# Reshaping a minibinder for an archaeal exosome protein

Our target is an exosome protein from Archaea: MKYFHYMTVEVFVHATEEKEKVVEAVRNILGEDAFSASSFEETYAEGYHKNPIGILRWTLRSSSRAGSVLKRVMEEVGEELFTQIEDRVDDEGVLHIRLDKMKAYRGEIALARGREPVVLRFKIASYPRGREGAVRTLRRFIGPDG

We start from this 76-residue minibinder: MEEKERLEIDTKDSTILVTRDSNNIIRIYLVKNGEKRLLSEYKSRLPFPMAIRSYKFKFDGDIYRIIDGDLYKVKR

This is the structural model for those sequences.
């Protein structure tokens, strides 16, 4: 059974940050297999009132790899995510998880408590499309047969 | 519908106003010379900063995102 269509990871790099450290944070979150299998793009955004930022994005189209990433993230974060994960599914059937960027650089996977998250988005395979179908698919993924 | 959340961002000669109502409809307006014009509208139940963070909209001929309450022009 296919649980995900794809996942993405997005994170910002400020002018004062080392891009390589931010990339390492993402590598720690995805793991080597998913990181190597993902496509990468970088764009820039000019702040109207703020310094410019780099926007790094990884896209992983492997359903099985996306599932493995999600399972590891849930295991690492634990109860805080498990109890509220369904509330993080939007009306389009996308699961959103915000992880702490600096902790990820250090190898710790934890929910973001402030600004500067690494944002994971999982496009859940659902029939019918939308939040309710996506939540049912997510429940099956998390359950004993997922 | 009752307004639940609101964000205002000043620009050179206008204001970008973002609201969300009780039905979780987010509206992005351009406020200029005392007039309010709808730029974009979508639904999201996510916490307000998350609901607007990834959304792209056109303003003054360019594509923008709102990140942590600030306006960012996305390079083409």
């Amino acid at each position: 059974m296919k649980y995900f269509h794809y996942m993405t990871v997005e994170v910002f790099v400020h002018a004062t940050e080392e891009k390589e450290k931010v990339v390492e944070a993402v590598r720690n979150i995805l793991g080597e297999d998913a990181f190597s299998a993902s496509s990468f793009e970088e764009t820039y955004a000019e702040g109207y009132h703020k310094n410019p930022i780099g926007i790094l994005r990884w896209t992983l189209r492997s359903s099985s790899r996306a599932g493995s990433v999600l399972k590891r993230v849930m295991e690492e974060v634990g109860e805080e995510l498990f109890t509220q994960i369904e509330d993080r599914v939007d009306d389009e059937g996308v699961l959103h998880i915000r992880l702490d960027k600096m902790k990820a650089y250090r190898g710790e996977i934890a929910l973001a408590r402030g600004r500067e998250p690494v944002v994971l988005r999982f496009k859940i395979a659902s029939y019918p499309r939308g939040r309710e179908g996506a939540v049912r698919t997510l429940r099956r993924f998390i359950g004993p047969d997922g | 519908m009752e307004e639940k959340e609101r964000l205002e961002i000043d620009t050179k000669d206008s204001t970008i106003l973002v609201t969300r109502d009780s039905n979780n409809i987010i509206r992005i307006y351009l406020v200029k010379n005392g007039e309010k014009r709808l730029l974009s509208e979508y639904k999201s139940r996510l916490p307000f900063p998350m609901a607007i963070r990834s959304y792209k909209f056109k303003f003054d001929g360019d594509i923008y995102r709102i990140i942590d309450g600030d306006l960012y022009k996305v390079k083409r």

Every structure and binding outcome here is a computer prediction, not a measurement.

## 1. T11L

We begin in a binder loop, where T11 rests against the target's Y48. With leucine there, the variant is predicted to bind far better, and it becomes the running best.

L11 touches the same tyrosine, and its larger, nonpolar side chain probably suits the aromatic ring better than threonine does. Elsewhere, the binder gains backbone hydrogen bonds with target D91 and K50.

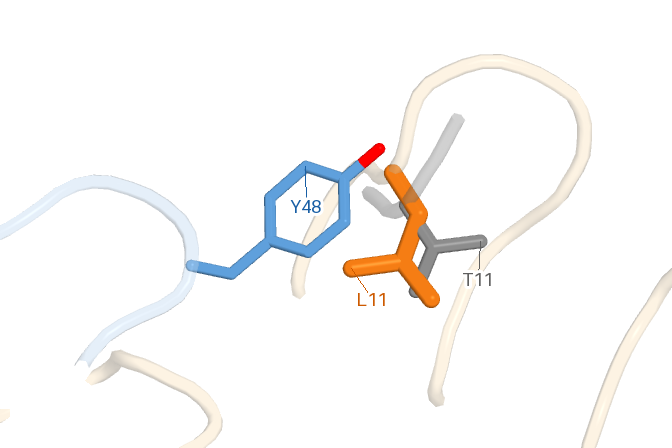
T11L beside target Y48, with the old side chain in gray, the new one in orange and the target in blue. Only one of the repeated predictions is pictured each time, with dashes for its possible hydrogen bonds; the text follows the consensus of the predictions, so the two can differ.

## 2. D70N + K75H

Both positions lie on the binder's last strand. D70 hydrogen-bonds to the backbone of target Y48, H49 and K50, while K75 forms a salt bridge with target E46. Predicted binding is far weaker.

H75 still hydrogen-bonds to E46, but N70 loses the bonds to that target loop. Perhaps the loop needs aspartate's two accepting oxygens, though we cannot separate the swaps.

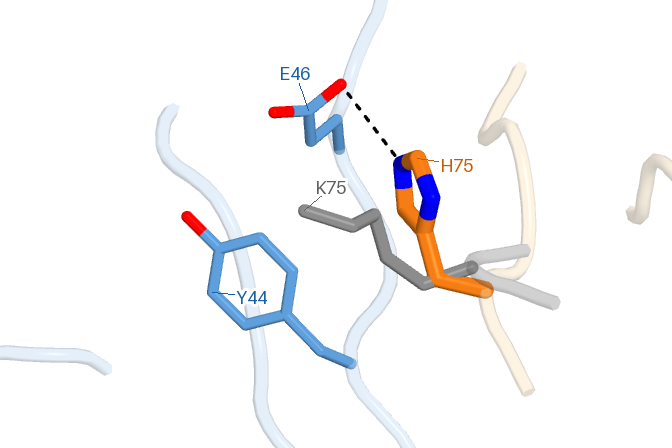
K75H with target Y44 and E46.

## 3. Y72L + K75R

On the same strand, Y72 lies across target A45, E46, G47 and I53 and hydrogen-bonds to the backbone of N51. Binder K75 touches target Y44 and E46. This variant scores far below the running best.

The binder cannot be placed reliably, so we have no new contacts to read. Since arginine keeps the positive charge, the missing tyrosine is the likelier cause.

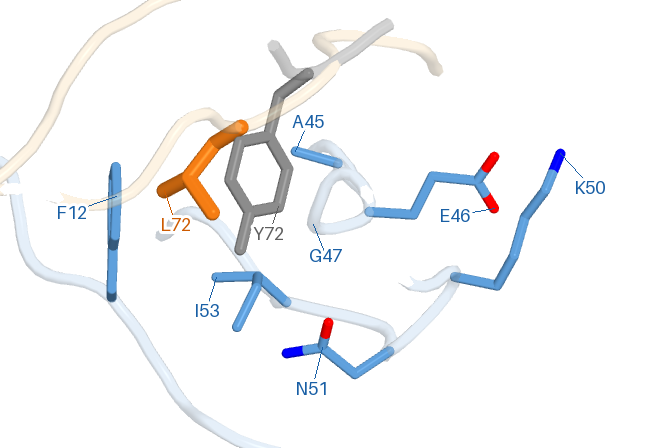
Y72L among target F12, A45, E46, G47, K50, N51 and I53.

## 4. D10S + L11Y

D10, on the binder's first strand, makes a backbone hydrogen bond with target H49, and its neighbor L11 leans on target Y48. The predicted effect is strongly negative.

No dependable bound arrangement emerges. Tyrosine may be too bulky here, or the aspartate may matter, but we have no contacts to decide by.

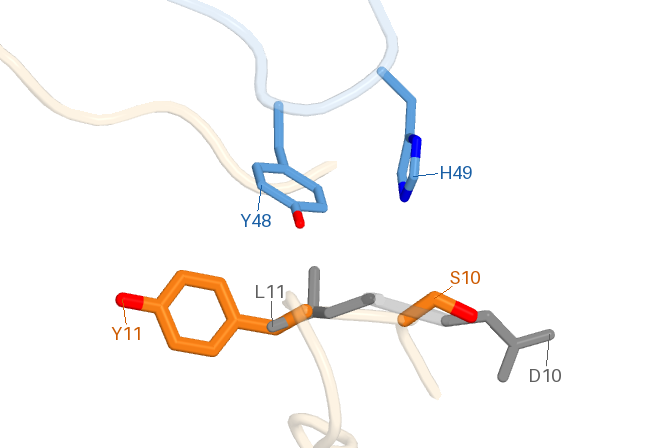
D10S + L11Y near target Y48 and H49.

## 5. M50E + K75L

Now to the binder's helix, where M50 touches target R98, and again to K75, the salt-bridge partner of target E46. The pair is expected to help, and we carry both swaps forward.

E50 stays against R98 and adds a salt bridge. L75 gives up a charge pair but lies against target Y44 and E46, keeping the backbone bond to Y44. Either the matched charges or the strand packing could explain the gain.

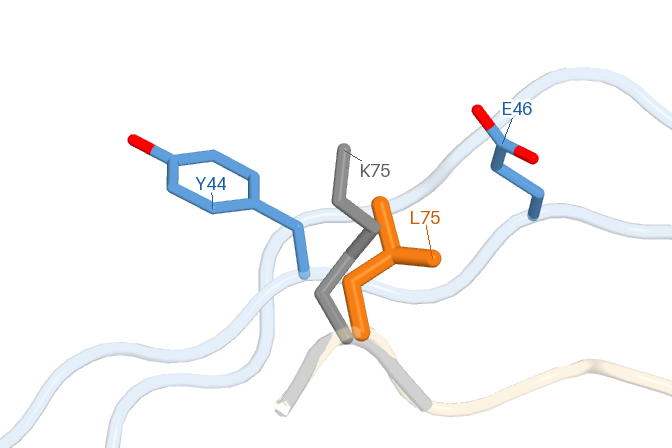
K75L alongside target Y44 and E46.

## 6. L11F + I67V

Each of these binder residues meets a target ring: L11 touches Y48, and I67, on the sixth strand, touches F12. The variant is predicted to bind far worse.

V67 still reaches F12, but F11 only grazes Y48, and binder D70 loses its hold on Y48 as well. That suggests a rigid phenyl ring fits poorly here, although the shorter valine may contribute.

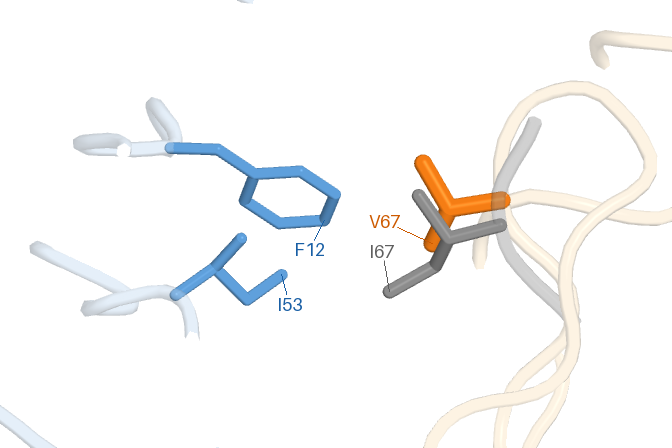
I67V with target F12 and I53.

## 7. E50M + D70E

Here E50, paired with target R98, returns to methionine, and D70, bonded to the target backbone from Y48 to K50, grows by one carbon. Predicted binding is much weaker, and the complex is too uncertain to interpret.

Methionine was compatible with a well-defined complex earlier, so suspicion falls on E70. It keeps the charge but may overshoot the backbone groups that aspartate reaches.

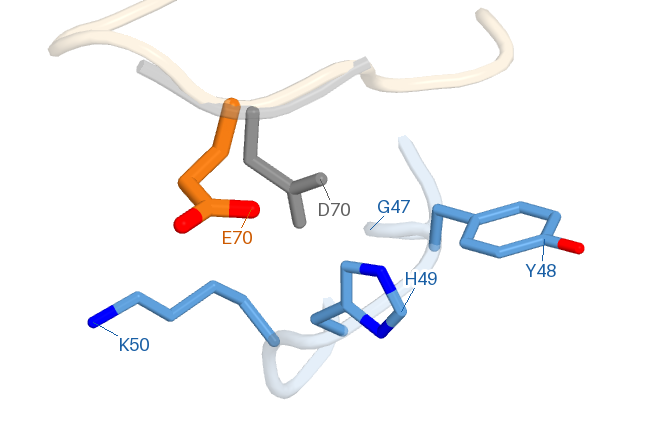
D70E beside target G47, Y48, H49 and K50.

## 8. S44N + L75Y

Binder S44 sits in a loop, just brushing target D91, while L75 lies against target Y44 and E46. This variant scores above the running best and takes its place.

Y75 keeps those contacts and adds a hydrogen bond to E46, plausibly combining a broad packing surface with a polar tip. N44 remains peripheral, but beside it binder R45 gains bonds to the backbone of target D87 and V89, and binder L46 reaches target R88. Either site could be responsible.

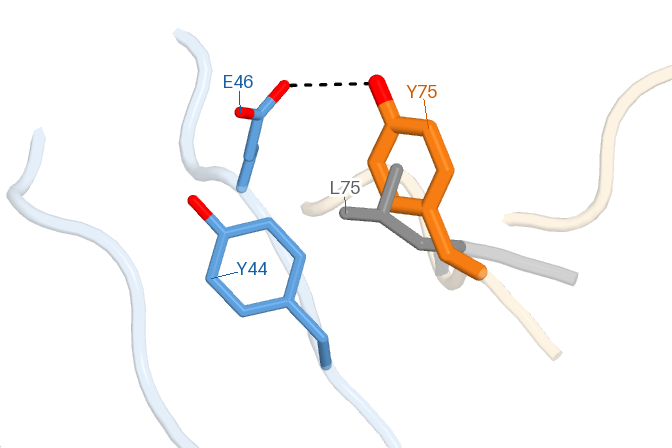
L75Y next to target Y44 and E46.

## 9. M1G

What about the binder's first residue, M1, which has no lasting contact with the target? With glycine there, predicted binding is essentially unchanged, and we keep M1.

G1 makes no steady contact either, so presumably the interface has nothing to gain or lose here.

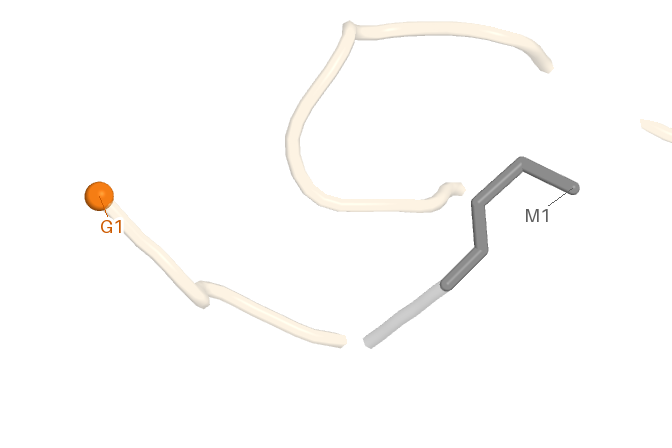
M1G, with the old binder laid onto the new pose and no target residue close enough to draw.

## 10. E50K + S54K

We put two lysines into the helix, replacing E50, the partner of target R98, and S54, which skims target R121. The predicted effect is large and negative.

Binder K54 forms salt bridges with target D90 and E92, but binder K50 loses the bridge to R98 and sits near target R88. Binder R53 and R65 also end up near R121. Repulsion on this arginine-rich surface probably outweighs the new pairs.

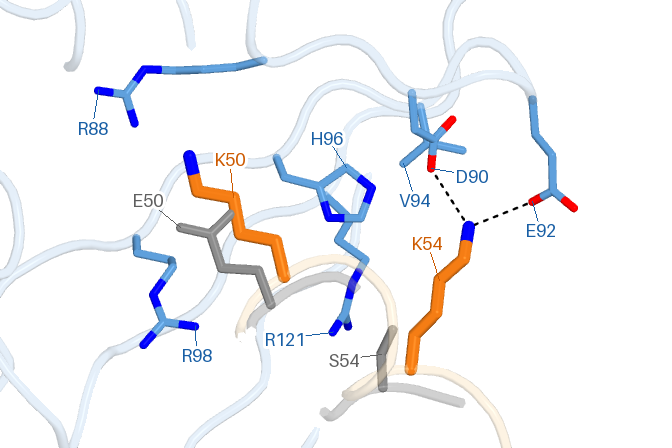
E50K + S54K facing target R88, D90, E92, H96, R98 and R121.

## 11. E50Y

This time E50 changes alone, so we can ask what its salt bridge with target R98 is worth. The variant scores level with the running best, and E50 stays.

Y50 lies against R98 without a salt bridge. Aromatic rings often sit well against arginine, which may compensate; alternatively, the bridge may never have contributed much.

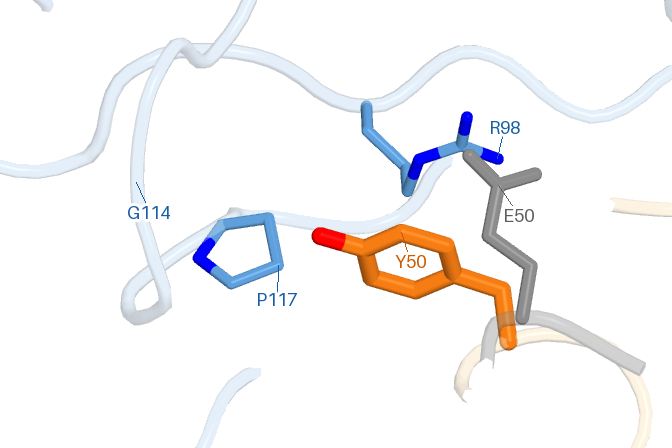
E50Y with target R98, G114 and P117.

## 12. D68Q + D70T

Binder loop residue D68 makes a backbone hydrogen bond with target K50 and sits near the like-charged E116. D70 holds the target backbone from Y48 to K50. Together, the swaps are expected to hurt badly.

Q68 hydrogen-bonds to target E116 and the backbone of R115, but T70 merely touches K50. Binder bonds to target H49 and N51 from other positions also vanish. The new contacts apparently cannot make up for releasing this loop.

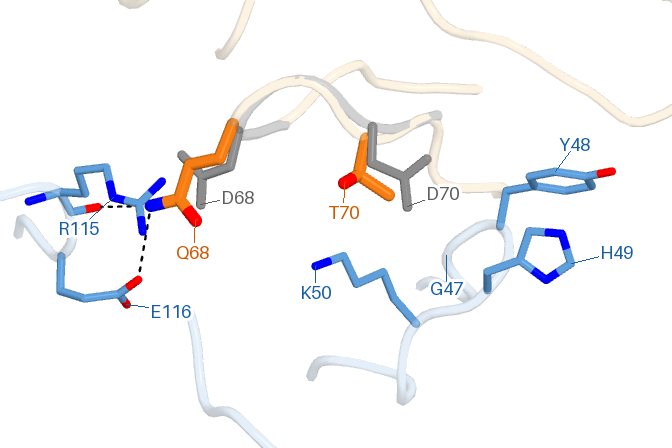
D68Q + D70T among target G47, Y48, H49, K50, R115 and E116.

## 13. Y72L

Now we see Y72L by itself. Recall that the tyrosine covers target A45, E46, G47 and I53 and bonds to the backbone of N51. The variant is predicted to bind far worse.

L72 touches target F12, G47 and I53, but loses A45, E46 and the hydrogen bond. The binder's D10 and D68 also lose their bonds to the target loop. With the swap isolated, we can infer that this site needs more than a nonpolar filler, probably both ring and hydroxyl.

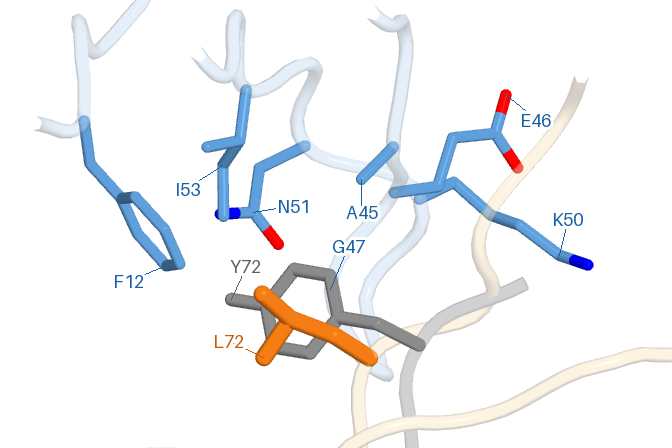
Y72L surrounded by target F12, A45, E46, G47, K50, N51 and I53.

## 14. R53E + Y75L

From the helix, R53 rests on target F12 and P117; from the last strand, Y75 hydrogen-bonds to target E46. Predicted binding is weaker.

E53 hardly reaches target F12 or R98, and L75 keeps its packing but lacks the bond to E46. Arginine's long chain may serve as a packing surface here, but either loss could account for the decline.

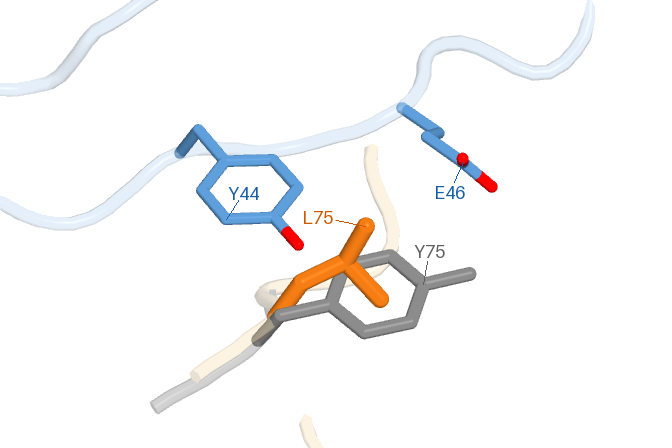
Y75L beside target Y44 and E46.

## 15. L11M + R45Y

L11 contacts target Y48. In another binder loop, R45 bonds to the backbone of target D87 and V89 and touches D90, D91 and the like-charged R131. The variant scores far below the running best.

Yet M11 still touches Y48, and Y45 keeps arginine's contacts while adding a hydrogen bond to R131. These local contacts do not explain the result. One possible clue is that binder D68 and D70 lose bonds to target K50 and Y48, respectively.

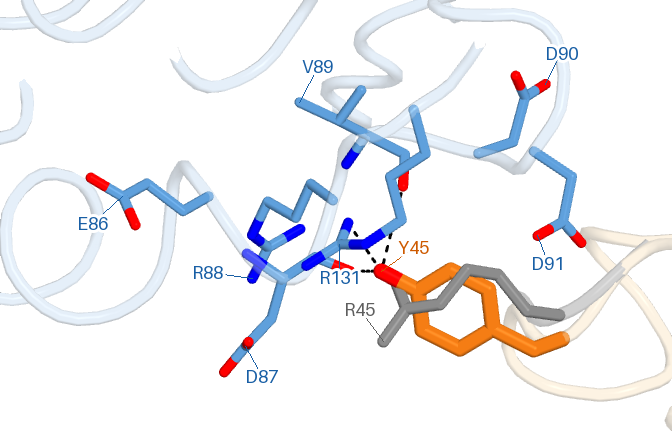
R45Y with target D87, V89, D90, D91 and R131.

## 16. L11A + L46V

Two loop leucines get smaller: L11, against target Y48, and L46, against target R88, D90 and H96. The predicted effect is strongly negative.

A11 still meets Y48, but V46 no longer reaches H96. Their binder neighbors lose hydrogen bonds too, K12 with target Y48 and R45 with target D87 and V89. Leucine's reach may help seat each loop, though we cannot apportion the loss.

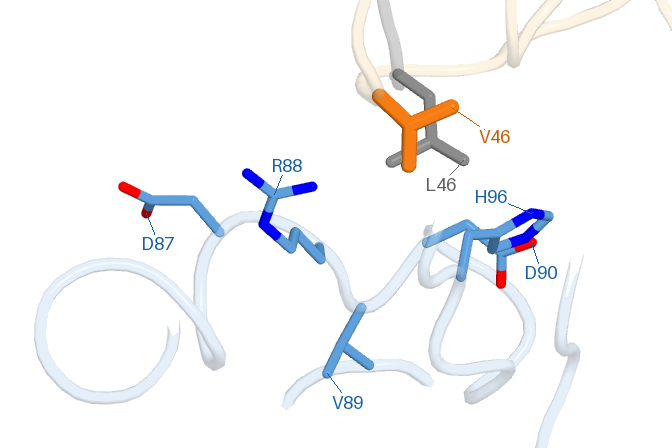
L46V near target D87, R88, V89, D90 and H96.

## 17. E50Y + V74L

E50 pairs with target R98, while V74, on the last strand, only brushes target T43, Y44 and A45. Predicted binding is about the same, so neither swap is kept.

Y50 again lies against R98, L74 settles against T43, and binder D68 gains a salt bridge with target R115. Extra contacts, it seems, need not add up to a predicted gain.

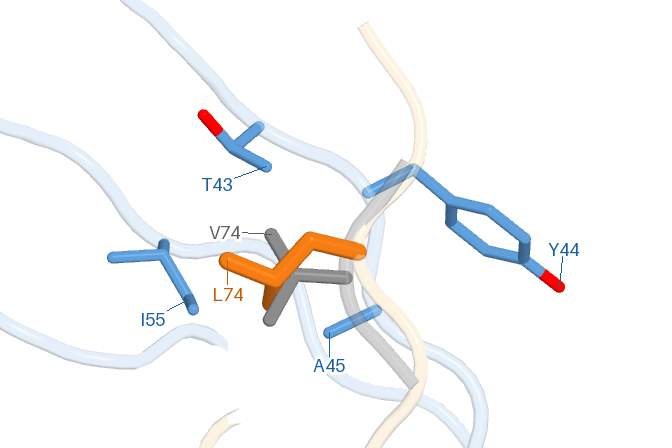
V74L alongside target T43, Y44, A45 and I55.

## What this target wants

Our best design carries T11L + S44N + M50E + K75Y. It is predicted to bind far better than the start, with a confidently modelled interface.

Here is its sequence: MEEKERLEIDLKDSTILVTRDSNNIIRIYLVKNGEKRLLSEYKNRLPFPEAIRSYKFKFDGDIYRIIDGDLYKVYR

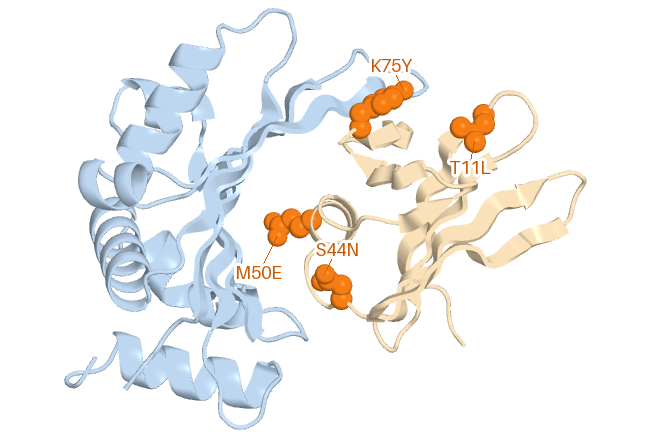
The whole final complex, with the target in pale blue, the binder in pale orange and the side chains that differ from the start as orange spheres.

The predictions favor a binder whose last strand pairs with the target backbone, through positions 71, 73 and 75 to target Y48, E46 and Y44, and which holds the adjoining loop from Y48 to N51. The clearest evidence, from single swaps, supports leucine at binder position 11 and tyrosine at 72. Aspartate at 70 also looks important, although it was only changed alongside other residues. At 75, tyrosine offers both packing and a hydrogen bond.

Across the rest of the interface, the predictions favor keeping binder R45 and L46 against the target stretch from D87 to D91, and R53 and I67 against target F12, again on evidence from paired swaps. Binder position 50 accepts either glutamate or tyrosine against target R98.

They argue against adding lysines to the helix opposite the target's arginines, trading Y72 for leucine, or replacing D70 even with a close relative. Variants with aromatic residues, methionine or alanine at position 11 also fare poorly, each with a second swap. Above all, the predictions favor preserving the hydrogen bonds to the target's Y48 loop over collecting new contacts elsewhere.